Researcher: The target is the sulfurtransferase TusD: MKYIYTVMVTSSIYSSQNSISSFIFSRTVLNLGHSIYSVFFYGDGIFNGVTTSNMKNVHYINIEEEWKKIHDLHNVKLYLCINSLIQRGVVTKNADLGKEKNKKNISKAFSIVGFSRFLKSVKKSNRFMQF

The starting nanobody, numbered sequentially along its chain, is: EVQLLESGGGLVQPGGSLRLSCAASGRTSSIIAMGWFRQAPGKGREFVATILVIGNVPYYGDSVKGRFTISRDNSKNTAYLQMNSLRAEDTAVYYCAAYVGSVSLRGSEADVAYWGQGTQVTVSS

Computed backbone of the complex, before any changes:
């Protein structure tokens, strides 16, 4: 049976193996022929979508680039929770007014969204996975 | 680990209402969803409703859609099932379920991490 997933990621790669597990899970189910409507990055999970300066270390996985590859190859929606970004100081409360400056550290593969997009994703899915 | 305590079951006339409660205690931060299944005599367990902890997003089985409402109080780690317009076929033992890690949104027993002991609901004239 083919499943349509919504995947929620609540942890960063800097604090938990769960973030890496979420990426491996997502790649695996897509390779098995299932679909992911969206990956919703919530809480600390938003740091999976924030550009970092760790590209100097050749042994590091750039998780943001790996998610971008999944987005580009499989048309998976990558959502960053706006409230989580505000609470962690990545964007300001008036993010819409200063979009270009606030999105400087966020790849175009990721969309900054409100919770209504999560609700839509879950409505379009038949399985939910939280990391 | 996690303990689930159901309450609110009982005897009610057709067309009546009941509200079930399920209080979660212990290591509740791991719970990603709560829900209800029911088992009528001689039948397997039937999915009733699920609610996701994040966003309080509800899902319903086809037989209860429109009549039952699942809700959750995060501060009490408690899920509620408001059952309206009750029918004789709603008679069953109702089991609270808690999910860790994953959940099938249409309900699957295989995903349930913790079960309550059950509460009897009887709809009779």

Modeller: All structures and binding effects here are predictions, and none of these binders has been made or measured.

Researcher: The first step is G55I in CDR2, where the binder's glycine only grazes the target's Phe115. What happens?

Modeller: It is predicted to be harmful, so the starting design remains the baseline. Ile55 rests against target Phe115 and Phe118, but the binder's Ile54 loses its contact with Phe115. A side chain here may crowd the loop or distort its turn.

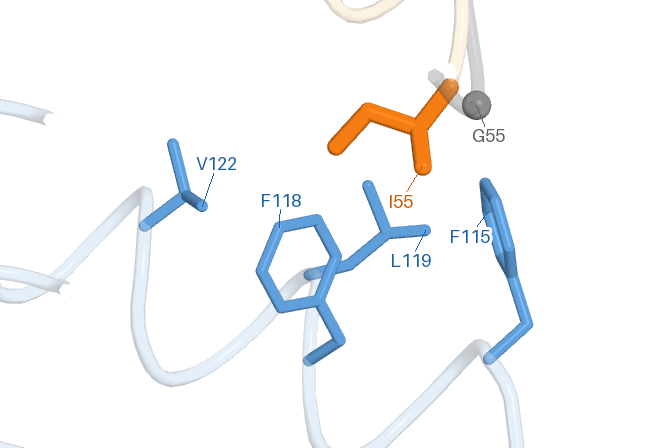
G55I near target Phe115, Phe118, Leu119 and Val122, with the old side chain gray, the new one orange and target residues blue. Here and below, any dashes link polar atoms that lie close in one sampled model; the text follows the consensus of the predictions, so the two can differ.

Researcher: Asp111 in CDR3 forms a salt bridge with the target's Arg127. What does D111Y do?

Modeller: It is predicted to destabilize the complex and is dropped. The tyrosine hardly reaches Arg127, and binder Leu105 loses both its contact with that arginine and its backbone hydrogen bond to target Asn126. Removing the charge pair probably loosens this part of the loop.

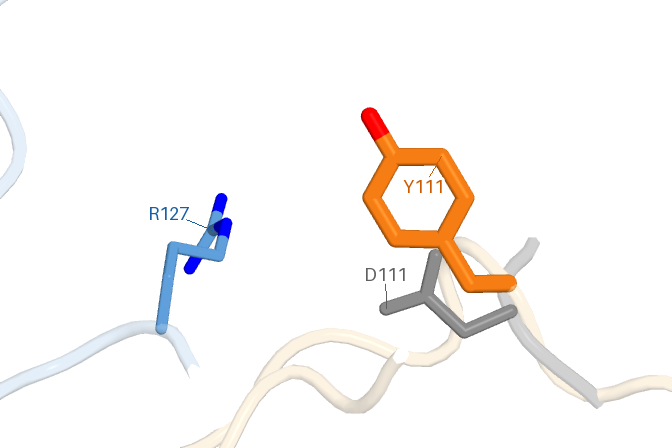
D111Y beside target Arg127.

Researcher: Val103 in CDR3 lies against target Phe128, and their backbones share a hydrogen bond. How does V103W fare?

Modeller: The mutation is predicted to be harmful, and valine stays. No reliable binding arrangement emerges, perhaps because tryptophan is too bulky where the two backbones run so close.

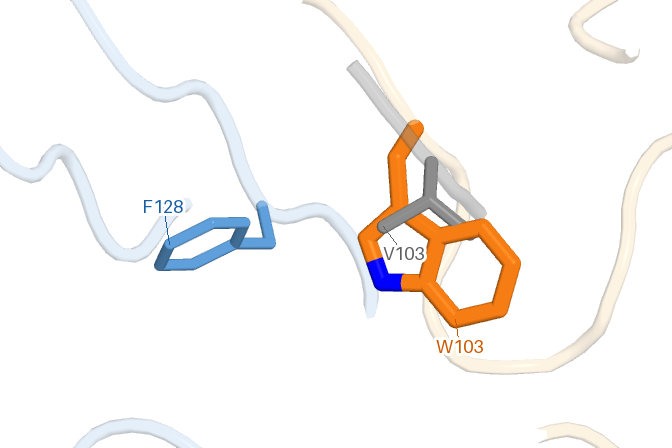
V103W beside target Phe128.

Researcher: And L105Y? This CDR3 leucine touches target Val122, Ser125, Asn126, Arg127 and Phe128, with a backbone hydrogen bond to Asn126.

Modeller: Tyrosine is predicted to destabilize the complex, so the baseline holds. The variant cannot be placed on the target with confidence. A long, rigid ring may not fit where leucine sits.

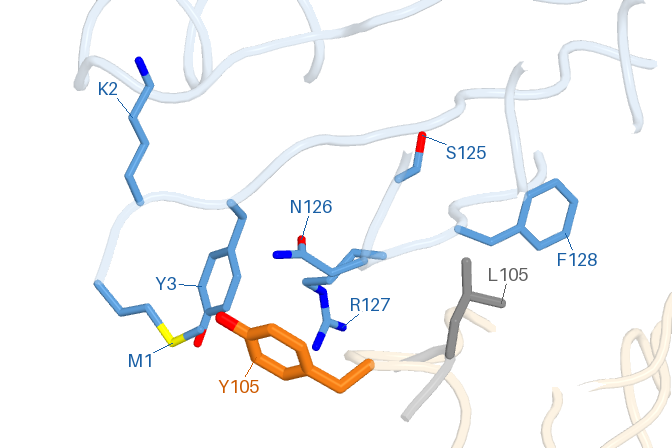
L105Y overlaid on the earlier design's pose, near target Ser125, Asn126, Arg127 and Phe128.

Researcher: Ser102 in CDR3 just brushes target Arg127, Phe128 and Met129. What about S102L?

Modeller: This is predicted to be helpful and becomes the baseline. Leu102 settles against Arg127 and Met129. Contact with their nonpolar portions may contribute, though this comparison does not show that it is required.

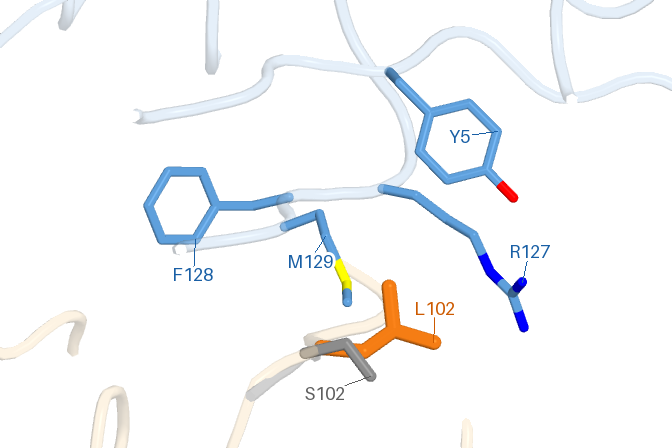
S102L among target Tyr5, Arg127, Phe128 and Met129.

Researcher: R106I replaces a CDR3 arginine that leans on target Asn126. What is the effect?

Modeller: It is predicted to be very harmful, and arginine is kept. There is no trustworthy pose to explain why. Possibly a branched, hydrophobic residue suits this polar neighbour or the loop's shape poorly.

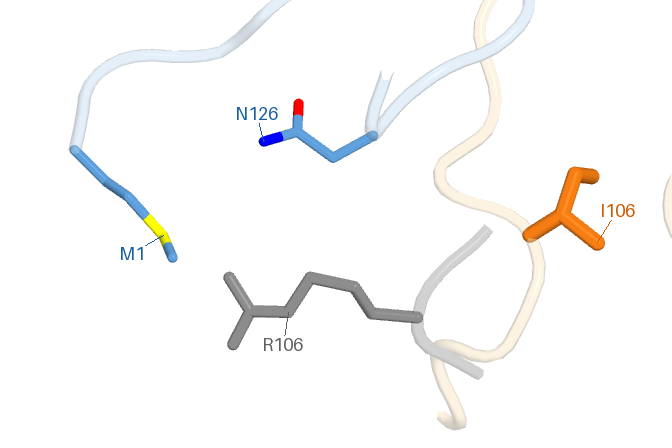
R106I overlaid on the earlier design's pose, near target Met1 and Asn126.

Researcher: Asn56 in CDR2 has no consistent contact with the target. What comes of N56S?

Modeller: The swap is predicted to be harmless but brings no gain, so it is not adopted. Serine finds no lasting partner either, which probably explains the indifference.

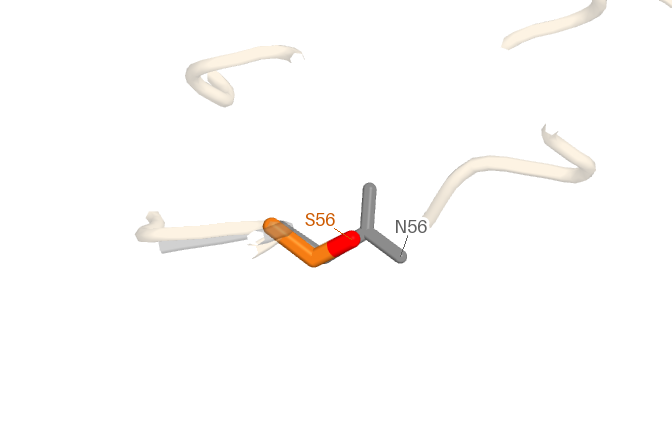
N56S, with no target residue near enough to be shown.

Researcher: Binder Leu102 now sits against target Arg127 and Met129. What does L102G do?

Modeller: It is predicted to leave stability about the same, and leucine stays in the baseline. Glycine only skims target Phe128 and Met129. Since losing the side chain costs so little, packing alone does not explain leucine's advantage over serine.

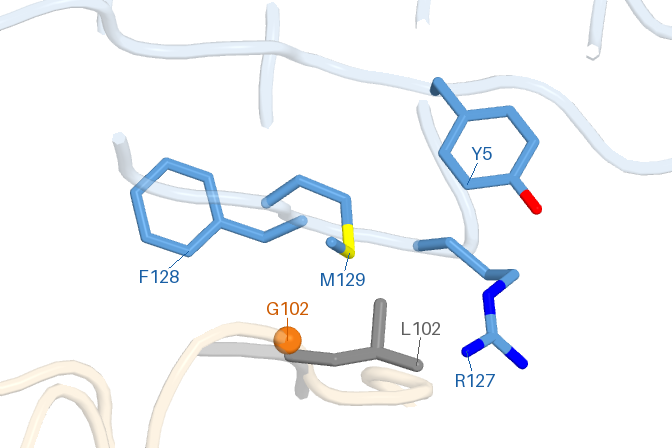
L102G among target Tyr5, Arg127, Phe128 and Met129.

Researcher: In this baseline, binder Leu105 touches target Val122, Asn126 and Phe128 and has its backbone bond to Asn126. How about L105T?

Modeller: Threonine is predicted to be harmless, without displacing the baseline. It keeps both interactions with Asn126 and hydrogen-bonds to the backbone of target Ser125, while binder Ser104 gains a hydrogen bond to target Arg127. These polar contacts may offset the lost hydrophobic ones.

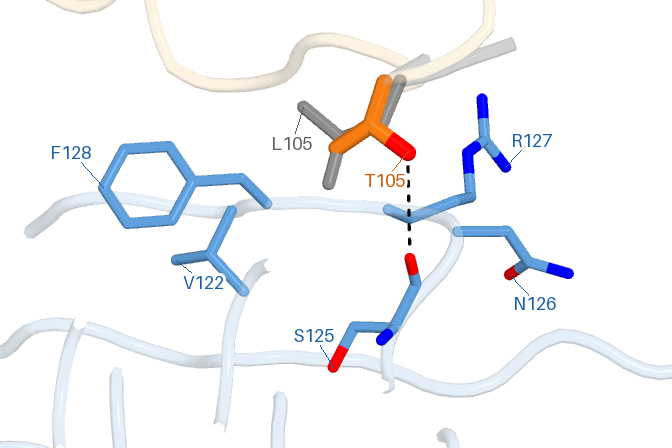
L105T near target Val122, Ser125, Asn126, Arg127 and Phe128.

Researcher: Leu52 in CDR2 rests on target Phe128. What follows from L52V?

Modeller: It is predicted to destabilize the complex, so leucine remains. Valine still meets Phe128, and binder Val57 even picks up target Val122, so the contacts do not account for the loss. The shorter side chain may fill the space less well.

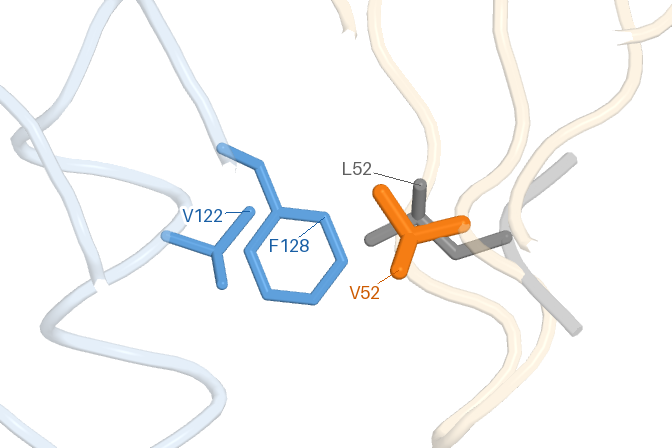
L52V beside target Val122 and Phe128.

Researcher: Gly101 in CDR3 makes a backbone hydrogen bond with target Gln130. What does G101L change?

Modeller: The predicted effect is neutral, and glycine is retained. Leucine preserves that bond and adds contact with target Met129, but the salt bridge from binder Asp111 to target Arg127 disappears. Gain and loss may cancel.

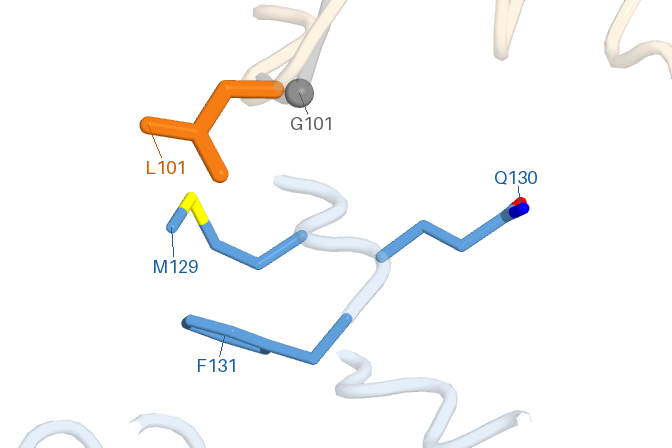
G101L near target Met129, Gln130 and Phe131.

Researcher: Ile54 in CDR2 nestles against target Met8, Phe115 and Phe118. And with I54L?

Modeller: That is predicted to be harmless, leaving the baseline as it is. Leucine reaches the same residues, and binder Ser104 gains its bond to target Arg127. This hydrophobic patch seems to accept either isomer.

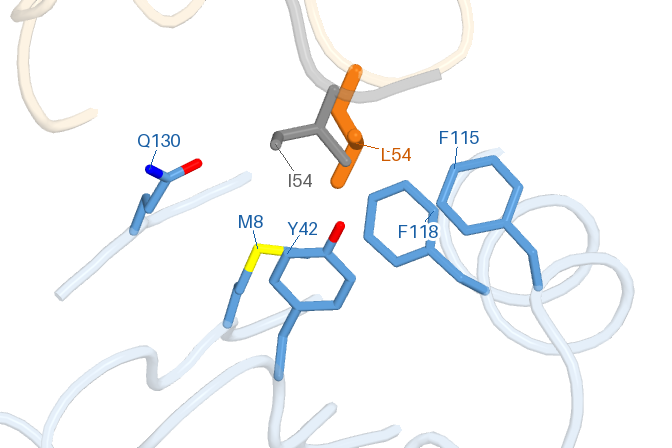
I54L near target Met8, Phe115 and Phe118.

Researcher: What about L102Q, at the binder leucine lying on target Arg127 and Met129?

Modeller: Little change in stability is predicted, so Leu102 carries on. Glutamine trades the packing for a hydrogen bond to Arg127, and binder Ser104 bonds to that arginine too. The position apparently accommodates polar as well as nonpolar contact.

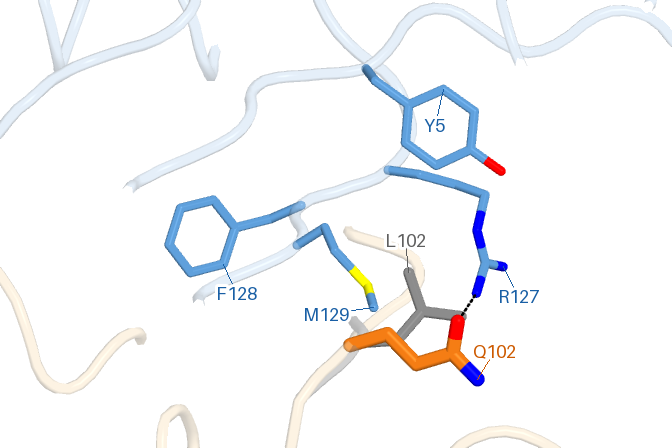
L102Q among target Tyr5, Arg127, Phe128 and Met129.

Researcher: Ser108 in CDR3 makes no persistent contact with the target. How does S108N turn out?

Modeller: It is predicted to stabilize the complex and joins S102L in the baseline. Asn108 has no regular target partner either. Binder Ser104 gains its bond to target Arg127, but that also happens in neutral steps, so the contacts leave the benefit unexplained. An effect on loop shape is possible.

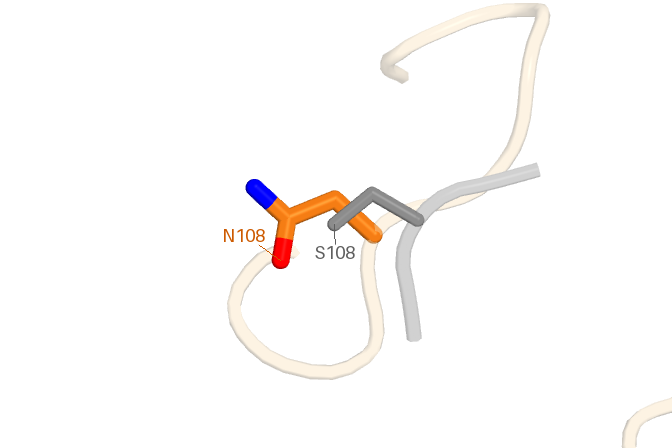
S108N, with no target residue close enough to appear.

Researcher: I54P changes the binder isoleucine that touches target Met8, Phe115 and Phe118. What is the result?

Modeller: Proline is predicted to be helpful and is carried into the baseline. It keeps Met8 and Phe118 and exchanges Phe115 for target Phe128, while binder Leu52 gains contact with Phe118. Its ring may stiffen CDR2 while still offering a nonpolar surface to the patch.

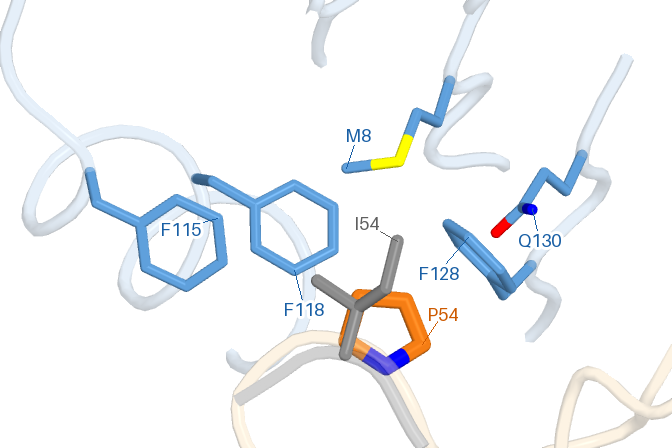
I54P near target Met8, Phe115, Phe118 and Phe128.

Researcher: On this baseline, binder Val103 still lies against target Phe128 and pairs with its backbone. What does V103W do here?

Modeller: It is predicted to destabilize the complex greatly and is rejected. Tryptophan keeps the backbone bond but loses the packing. Binder Leu105 also comes off Phe128, and binder Leu52 off target Phe118, suggesting that the large ring disturbs the fit of both loops.

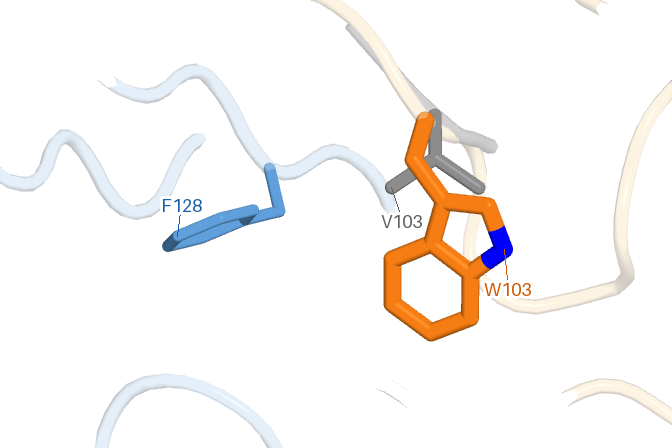
V103W next to target Phe128.

Researcher: And D111Y on this baseline, where the binder's aspartate still forms its salt bridge with target Arg127?

Modeller: It is again predicted to be harmful, so aspartate stays. This time tyrosine lies against Arg127 and hydrogen-bonds to it, and binder Tyr59 gains a hydrogen bond to the backbone of target Val122. These apparently cannot replace the charge pair.

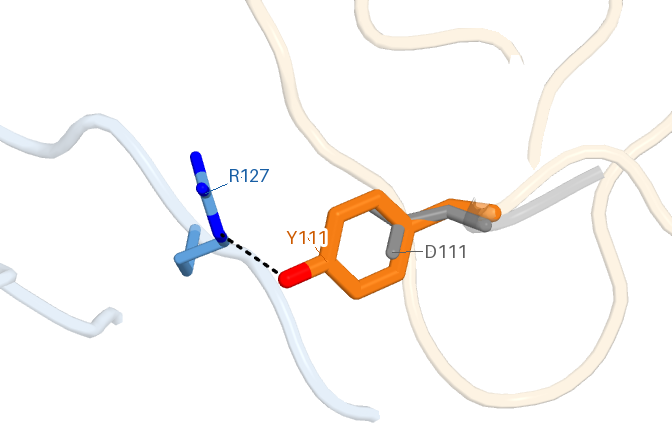
D111Y next to target Arg127.

Researcher: Binder Gly55 lightly contacts target Phe115 and Leu119. What happens with G55E?

Modeller: Glutamate is predicted to be very harmful and is discarded. No dependable pose is found. Any crowding or strain from replacing glycine is plausibly compounded by putting a charge beside hydrophobic residues.

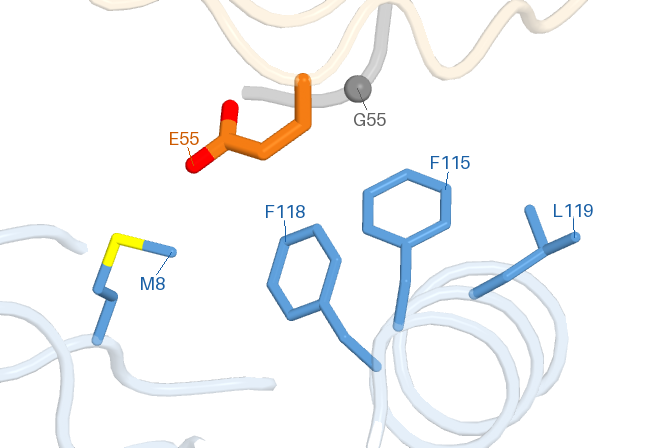
G55E near target Met8, Phe115, Phe118 and Leu119.

Researcher: Which design is best overall?

Modeller: The one with I54P+S102L+S108N. It is predicted to form a far more stable complex than the starting design, and its interface is modelled with confidence. Its sequence is: EVQLLESGGGLVQPGGSLRLSCAASGRTSSIIAMGWFRQAPGKGREFVATILVPGNVPYYGDSVKGRFTISRDNSKNTAYLQMNSLRAEDTAVYYCAAYVGLVSLRGNEADVAYWGQGTQVTVSS

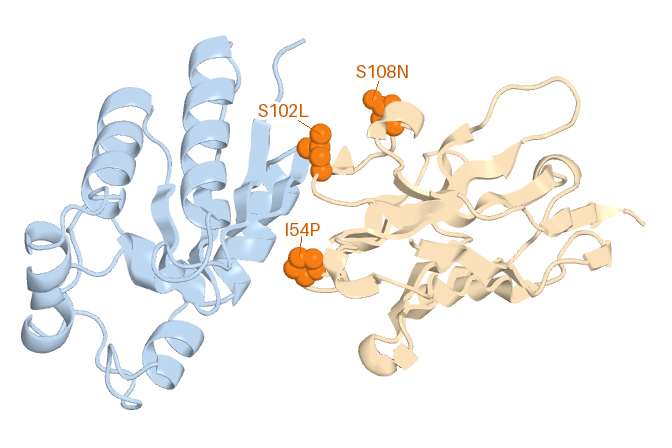
The whole final complex, with the target pale blue, the binder pale orange and the side chains that differ from the start as orange spheres.

Researcher: What does this target want from a binder?

Modeller: The predictions favor a CDR3 that runs along the target's strand, with binder Gly101, Val103 and Leu105 making backbone hydrogen bonds to target Gln130, Phe128 and Asn126, respectively. Modest side chains suit this stretch: valine at binder position 103, and leucine or threonine at 105. Target Arg127 is best met by the negative charge of binder Asp111, alongside a hydrogen bond from binder Ser104.

They also favor nonpolar cover for target Met8, Phe118, Val122 and Phe128, supplied by binder Ile32, Leu52, Pro54 and Val57. Leucine is preferred to valine at 52, and proline to isoleucine at 54. Binder position 102 is fairly permissive, with glycine and glutamine about matching leucine although serine trails it. Asparagine is favored over serine at 108, for no reason the contacts make clear.

The binder changes that the predictions argue against are large aromatics at 103 or 105, tyrosine in place of Asp111, isoleucine in place of Arg106, and a bulky or, above all, acidic residue in place of Gly55.